Biochemist: The target is an integrase zinc-binding domain-containing protein from Plakobranchidae, possibly just one domain of it: MARQAIVNLPASSTKLQDIIACQKTDPELKEVRNYCSLGWPAFMPQNPLLQLYWDNQRYLTMVDDLLLYNDRIVIPREMRLEMLDKLHESHLGITKCRALAQTSIWWPNITSHIEEM

The starting binder is a 118-residue nanobody: EVQLQESGGGLVQAGGSLRLSCAASGSIFSADFMGWYRQAPGKQREVVAVITSGGRINYVDSVKGRFTISRDNAKNTVYLQMNSLKPEDTAVYYCNVIRDGPIYTEEWGKGTLVTVSS

Structure prediction before any mutation:
Amino acid sequence: MARQAIVNLPASSTKLQDIIACQKTDPELKEVRNYCSLGWPAFMPQNPLLQLYWDNQRYLTMVDDLLLYNDRIVIPREMRLEMLDKLHESHLGITKCRALAQTSIWWPNITSHIEEM
Amino acid sequence: EVQLQESGGGLVQAGGSLRLSCAASGSIFSADFMGWYRQAPGKQREVVAVITSGGRINYVDSVKGRFTISRDNAKNTVYLQMNSLKPEDTAVYYCNVIRDGPIYTEEWGKGTLVTVSS
Repeated sequence: MARQAIVNLPASSTKLQDIIACQKTDPELKEVRNYCSLGWPAFMPQNPLLQLYWDNQRYLTMVDDLLLYNDRIVIPREMRLEMLDKLHESHLGITKCRALAQTSIWWPNITSHIEEM
Repeated sequence: EVQLQESGGGLVQAGGSLRLSCAASGSIFSADFMGWYRQAPGKQREVVAVITSGGRINYVDSVKGRFTISRDNAKNTVYLQMNSLKPEDTAVYYCNVIRDGPIYTEEWGKGTLVTVSS
């Protein structure tokens, strides 16, 4: 699942290691990774950014040190603009490429962020 | 740049109702998160109710069934309907709007005081 999603991205396997590294340092994702391993809080988080992930906890898992939403790679905040730019640069039919990328990567409200492109 | 203004606070007897409004000076259509927080005297600010752009809603346990959050994108307004108010609901209520996209932005209102007398 994760490896198939990576193959379909417009990014190299080196990019996957960059994503893992940034997931570990992202203030919210490092906590989300811990929740996946150790258990989620029973109560709604005070941090509004963590709320967006807590609401989706049943879909978030760790596979091979990578945080996934179902079979989609969770993209840290600092890499989101780069990912949106890569979707825009695709030479293949825009609809097919965007649909494939949307099934390969995830962050809260990604659909609305892509639509604003 | 977007400014938020709360209204609808005041003094109310226990068991009463109030409706808070939070008007934005710019569009909130693209907001990822809108919420109401409260801060009681001597306490830290705590989350009360939140709503996302996808329409998911969460409440703190102490207000479930009594409070209802909603949004009206056409009016750039978020609301908090507060029913069956209790003295422990006394606090300054703040709204906020967050966009956590490629560029992070966060705006808070100035707050509106709600006092519930027993």

Where do they meet?

Structural biologist: The structures and binding changes here are all computed predictions, with nothing measured at the bench. Numbering runs sequentially along each chain, without an antibody scheme. The binder's framework, CDR2 and F33 in CDR1 cover the target's loop and helix from F43 to D55. CDR3 reaches target R77, R80, L81 and E116, while binder D32 hydrogen-bonds to target N109 and H113.

Biochemist: What does V50A in the binder's CDR2 do?

Structural biologist: Predicted binding is greatly improved, and this mutant becomes the current lead. Valine rests against target M44 and Q51, whereas alanine only grazes Q51, and binder S53 loses its hydrogen bond to target N109. Lost contacts don't explain a gain, but perhaps a smaller side chain relieves crowding.

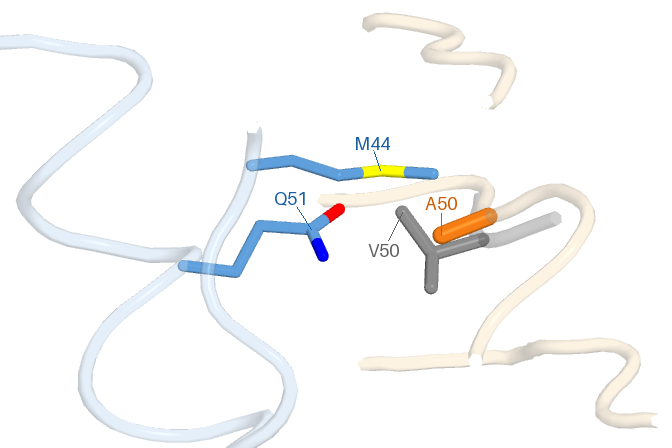
V50A beside target M44 and Q51, with the old side chain gray, the new one orange and target residues blue. Here and below, any dashes link polar atoms that lie close in one sampled model; some don't hold up in repeat predictions, and the text doesn't count them.

Biochemist: And A50V together with T52N, also in CDR2?

Structural biologist: That sharply reduces predicted binding. Binder T52 packs against target L52 and hydrogen-bonds to target D55; asparagine merely brushes target Q51, and the restored valine hardly reaches target P48. The binder shifts, gaining some CDR3 packing but losing hydrogen bonds from its D32 and Y37. Undoing the alanine could account for much of this, so asparagine's share is unclear.

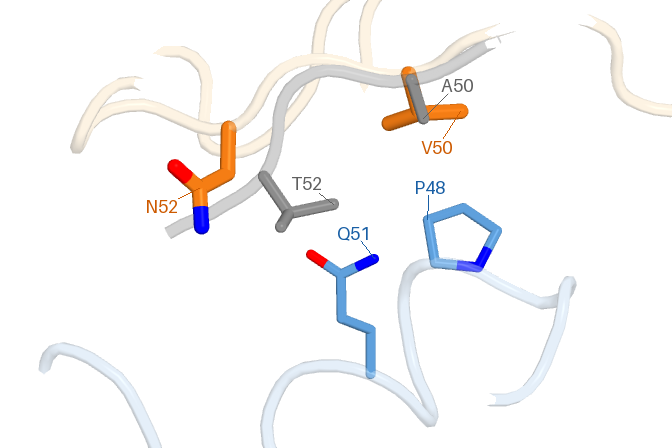
T52N and A50V near target P48 and Q51, with the old binder laid onto the new pose.

Biochemist: What about A50Y, with N96V in CDR3?

Structural biologist: Predicted binding is reduced. Tyrosine lies against target M44 and Q51 and hydrogen-bonds to target D55, while binder T52 loses its own bond to that aspartate. Binder position 96 gives up a faint contact with target P48. New contacts appear elsewhere, yet don't compensate. This fits limited room at position 50, though either edit could be responsible.

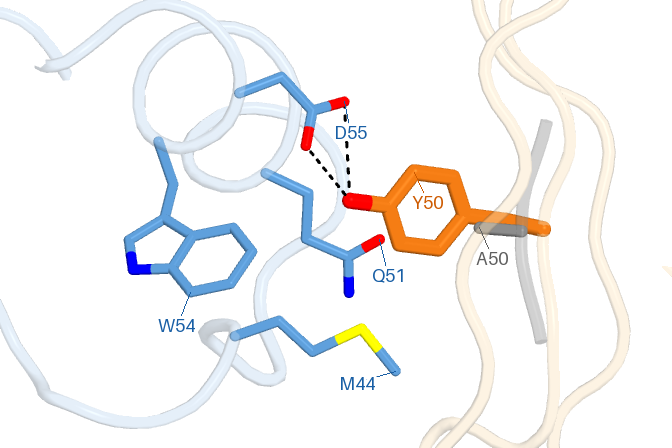
A50Y among target M44, Q51, W54 and D55.

Biochemist: How do the CDR3 edits D100R and Y104F fare?

Structural biologist: There is a large reduction in predicted binding, and the mutant can't be placed reliably. In the current lead, both residues touch target L49, and D100 forms salt bridges with target R77 and R80. An arginine facing those arginines would plausibly be repelled, but the missing tyrosine hydroxyl may matter too.

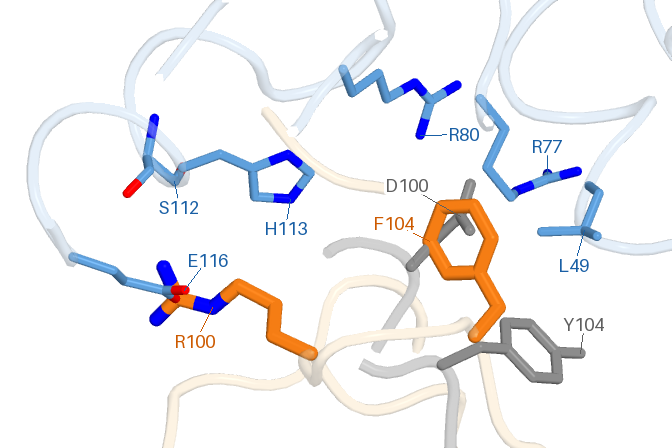
D100R and Y104F laid onto the earlier pose, with target residues including L49, R77 and R80.

Biochemist: Suppose S53L in CDR2 is paired with R99H in CDR3.

Structural biologist: The pair reduces predicted binding. Leucine, like serine before it, only skims the target around N109. Histidine packs against and hydrogen-bonds to target E116, which arginine scarcely reaches in the current lead. However, binder T52 again loses its bond to target D55, which may outweigh the gains.

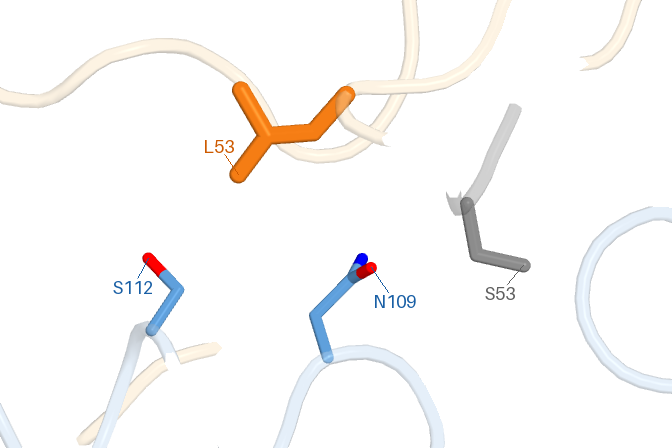
S53L near target N109 and S112, with the old binder laid onto the new pose.

Biochemist: What happens with F33Y in CDR1?

Structural biologist: Predicted binding is improved, so F33Y joins V50A in the current lead. The ring keeps its place against target P48, Q51 and L52, and gains a hydrogen bond to Q51. Binder Y37 now bonds to that glutamine too. A glutamine amide can both donate and accept hydrogen bonds, so it probably suits a pair of tyrosines.

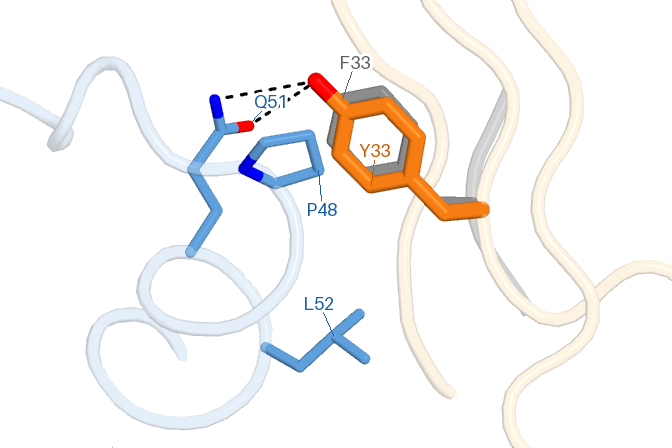
F33Y with target P48, Q51 and L52.

Biochemist: And Y33E at the same position?

Structural biologist: Predicted binding is greatly reduced, with no dependable pose. Glutamate can accept hydrogen bonds, but lacks the ring that covers target P48, Q51 and L52. Burying a charge beside proline and leucine is also likely to be costly.

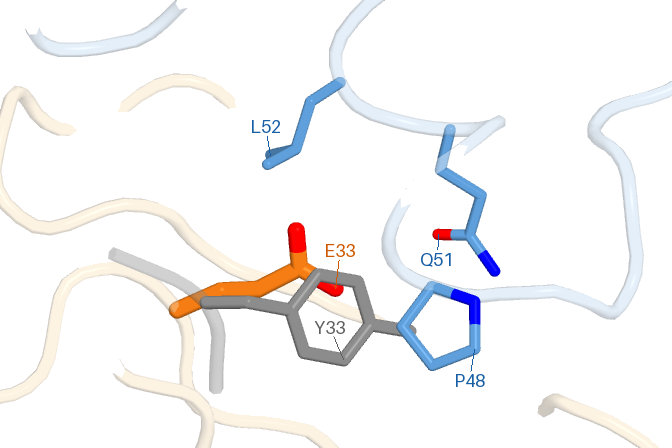
Y33E laid onto the earlier pose beside target P48, Q51 and L52.

Biochemist: What does Y59D in CDR2 give?

Structural biologist: Reduced predicted binding. Both side chains make only glancing contact with target M44, and binder R99 even gains a salt bridge to target E116. The contacts don't account for this result.

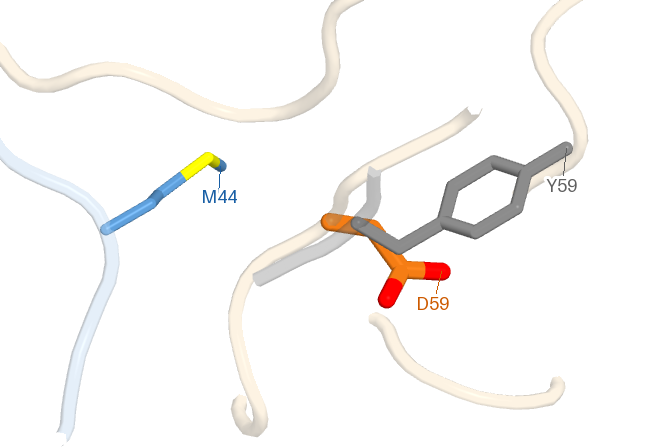
Y59D next to target M44.

Biochemist: How about combining Y33F and D100R?

Structural biologist: This mutant's predicted binding is reduced. Phenylalanine keeps the packing but drops the hydrogen bond to target Q51. Binder R100 abandons target R77 and R80, settling against target S112 and forming a salt bridge with target E116. So arginine can find another partner, but since Y33F reverses an earlier gain, its own cost can't be separated.

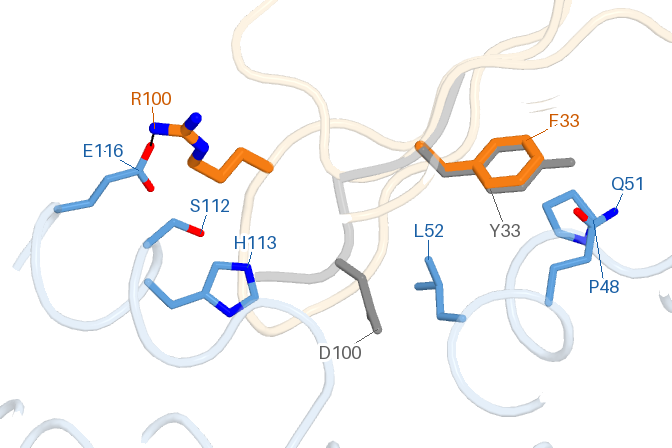
D100R and Y33F with target residues including Q51, S112 and E116, the old binder laid onto the new pose.

Biochemist: What comes of N96T and R99K in CDR3?

Structural biologist: They improve predicted binding, and both enter the current lead. Binder R99 has no stable target contact in the preceding lead, whereas lysine forms a salt bridge with target E116. Threonine loses asparagine's light touch on target P48. The charge pair is a tempting explanation, but arginine makes it in some other designs, and threonine might help by supporting the base of the loop.

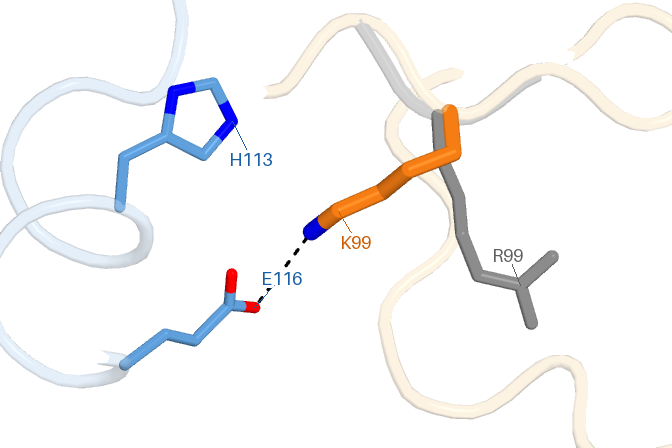
R99K with target H113 and E116.

Biochemist: What is the effect of Y33L?

Structural biologist: Predicted binding is strongly reduced. Leucine contacts target P48 and L52, but loses both tyrosine's packing against target Q51 and its hydrogen bond there. Being hydrophobic is apparently not enough at this position.

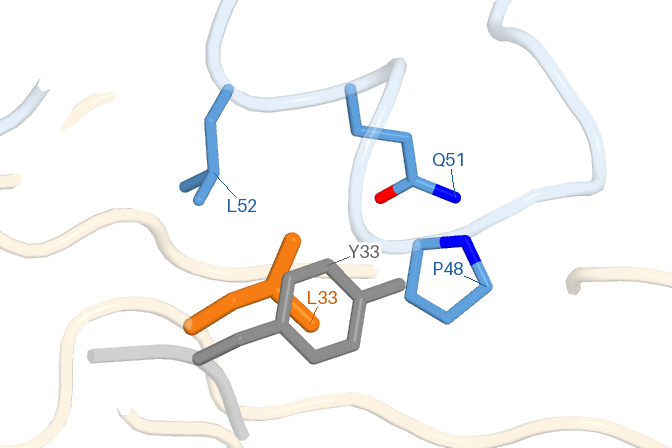
Y33L beside target P48, Q51 and L52.

Biochemist: And of Y33H?

Structural biologist: It reduces predicted binding, though less than leucine does. Histidine retains the contact with target P48 and the hydrogen bond to target Q51, but no longer packs against the glutamine. Its smaller ring probably covers this patch less well.

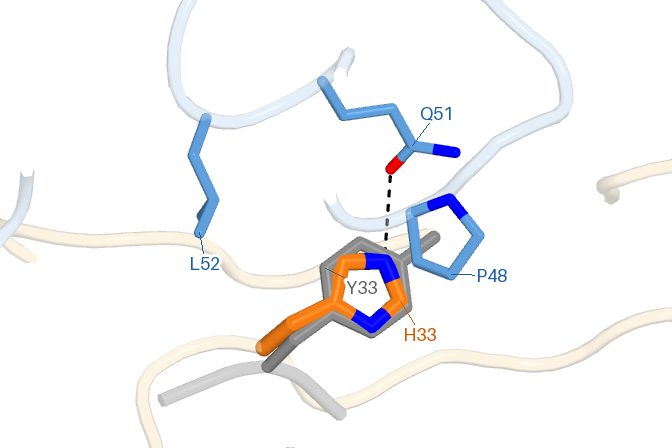
Y33H beside target P48, Q51 and L52.

Biochemist: How does N58Y in CDR2 turn out?

Structural biologist: Predicted binding is much reduced. Asparagine touches target M44 and hydrogen-bonds to target D55. Tyrosine keeps the first contact and adds target W54, but gives up the bond, while binder Y33 replaces binder T52 against target L52. A compact donor for the aspartate seems worth more than extra aromatic surface.

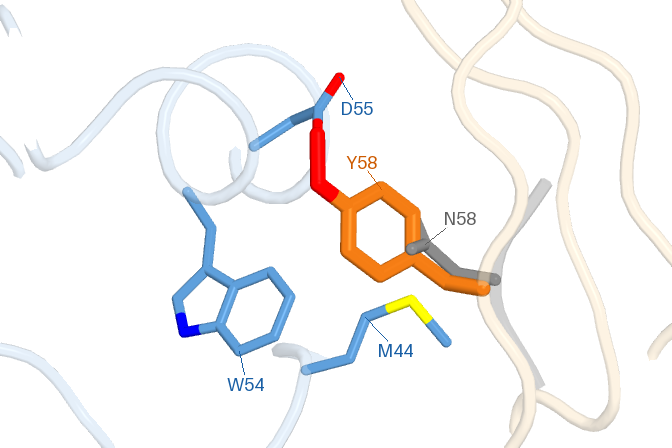
N58Y with target M44, W54 and D55.

Biochemist: What if N58E comes with Y104N?

Structural biologist: The reduction in predicted binding is large, and no trustworthy pose emerges. Glutamate would put a negative charge where binder N58 bonds to target D55, and Y104N removes the ring lying against target L49. Either could do the damage.

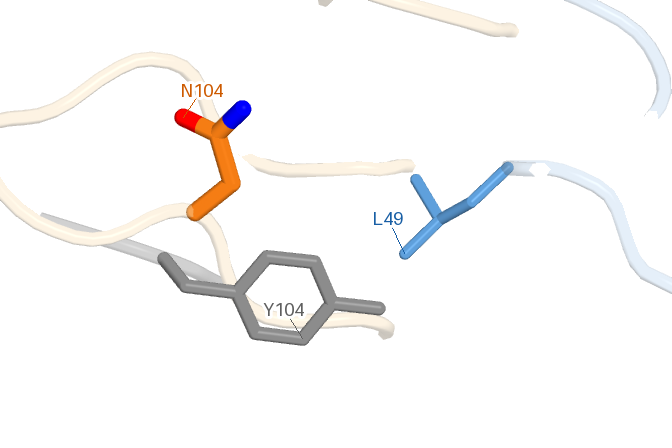
Y104N laid onto the earlier pose near target L49.

Biochemist: And I98G in CDR3?

Structural biologist: That edit alone greatly reduces predicted binding, leaving the binder's placement uncertain. Isoleucine rests on target P48. Glycine removes that nonpolar contact and makes the backbone more flexible, so both packing and loop shape may suffer.

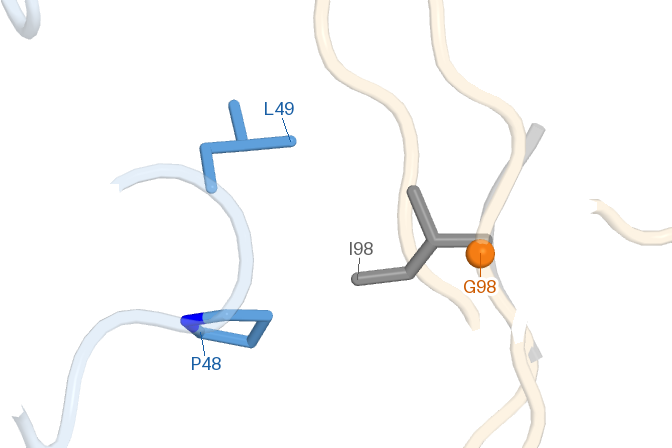
I98G laid onto the earlier pose near target P48 and L49.

Biochemist: What about G101S with I103P, further along that loop?

Structural biologist: Predicted binding is improved, and the current lead takes both. Serine packs against target H113, which glycine only grazes. Neither isoleucine nor proline at binder position 103 has a lasting target contact. Nearby, binder Y104 moves from target L49 to target R77, packing there and hydrogen-bonding to its backbone, and binder D100 adds contact with target L52. Replacing glycine and adding proline both restrict a backbone, so they may steady a useful loop shape, though neither edit is tested alone.

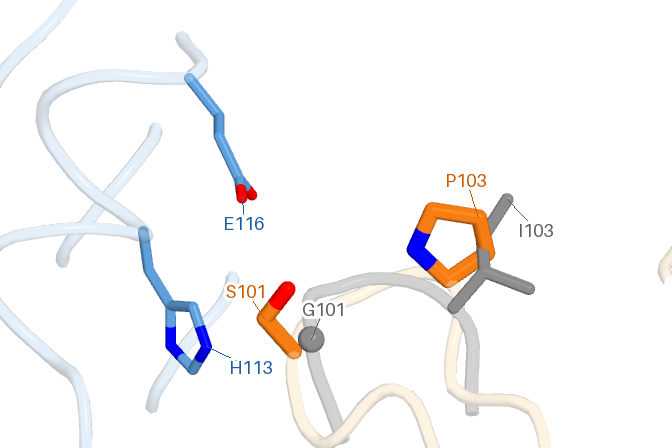
G101S and I103P with target H113 and E116.

Biochemist: How does S53L fare alongside I98P?

Structural biologist: Predicted binding is severely reduced, and the complex has no well-defined arrangement. Leucine can't make the hydrogen bond that binder S53 has with target N109 in the current lead. Proline replaces the isoleucine on target P48 and could distort CDR3. Given I98G, I suspect the proline, but both may contribute.

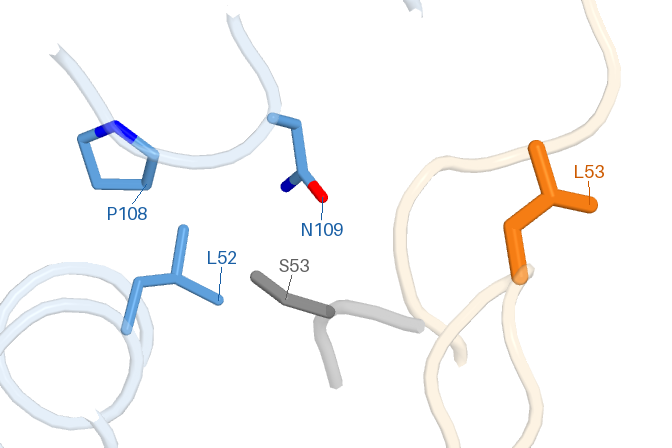
S53L laid onto the earlier pose near target L52, P108 and N109.

Biochemist: What does Y33W do?

Structural biologist: It reduces predicted binding. Tryptophan keeps the packing against target P48 and Q51, still hydrogen-bonds to Q51, and adds target L52. But binder Y37 loses its bond to the glutamine, suggesting that the larger ring upsets the arrangement the two tyrosines share.

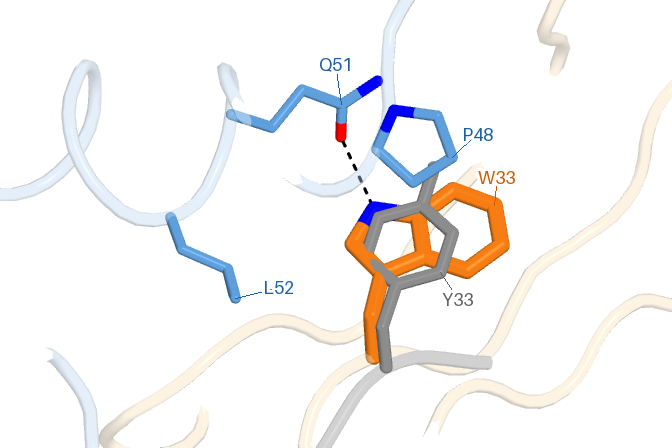
Y33W beside target P48, Q51 and L52.

Biochemist: Which design comes out best overall?

Structural biologist: The one carrying F33Y, V50A, N96T, R99K, G101S and I103P. Its predicted binding is greatly improved over the start, and its interface is modelled with confidence.

Its sequence is: EVQLQESGGGLVQAGGSLRLSCAASGSIFSADYMGWYRQAPGKQREVVAAITSGGRINYVDSVKGRFTISRDNAKNTVYLQMNSLKPEDTAVYYCTVIKDSPPYTEEWGKGTLVTVSS

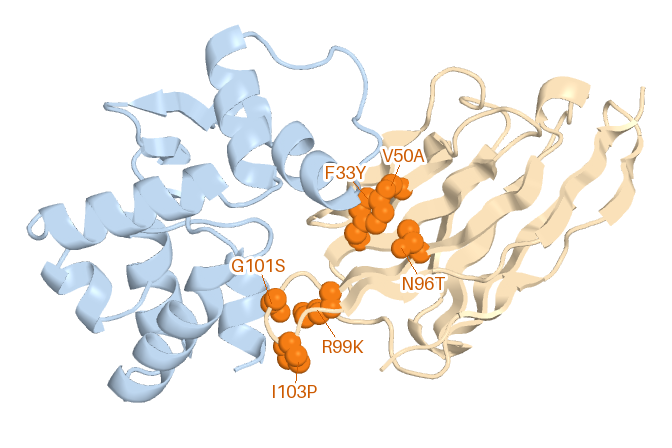
The final complex, with the target pale blue, the binder pale orange and side chains that differ from the start as orange spheres.

Biochemist: So what does this target want from a binder?

Structural biologist: Around target P48 and Q51, the predictions favor a close fit. Binder position 33 does best as tyrosine, which packs and hydrogen-bonds while letting binder Y37 share the glutamine. They also favor a small residue at binder position 50 and isoleucine's nonpolar bulk at 98.

At the charged patches, they favor complementary partners: binder T52, R56 and N58 around target D55, binder D100 against target R77 and R80, and binder K99 beside target E116. In CDR3, S101 and P103 are favored together, with binder Y104 lying against target R77. The evidence for binder positions 52, 96, 99, 100, 101, 103 and 104 comes from paired edits, and binder D32, Y37, V47 and R56 make contacts that no edit tests directly.

The predictions argue against bulk at binder positions 50 and 58, a non-aromatic or oversized residue at 33, glycine and probably proline at 98, aspartate at 59, and probably like charges facing target D55, R77 or R80. Extra contacts alone are a poor guide, since several mutants add them while losing an existing hydrogen bond, and their predicted binding is reduced.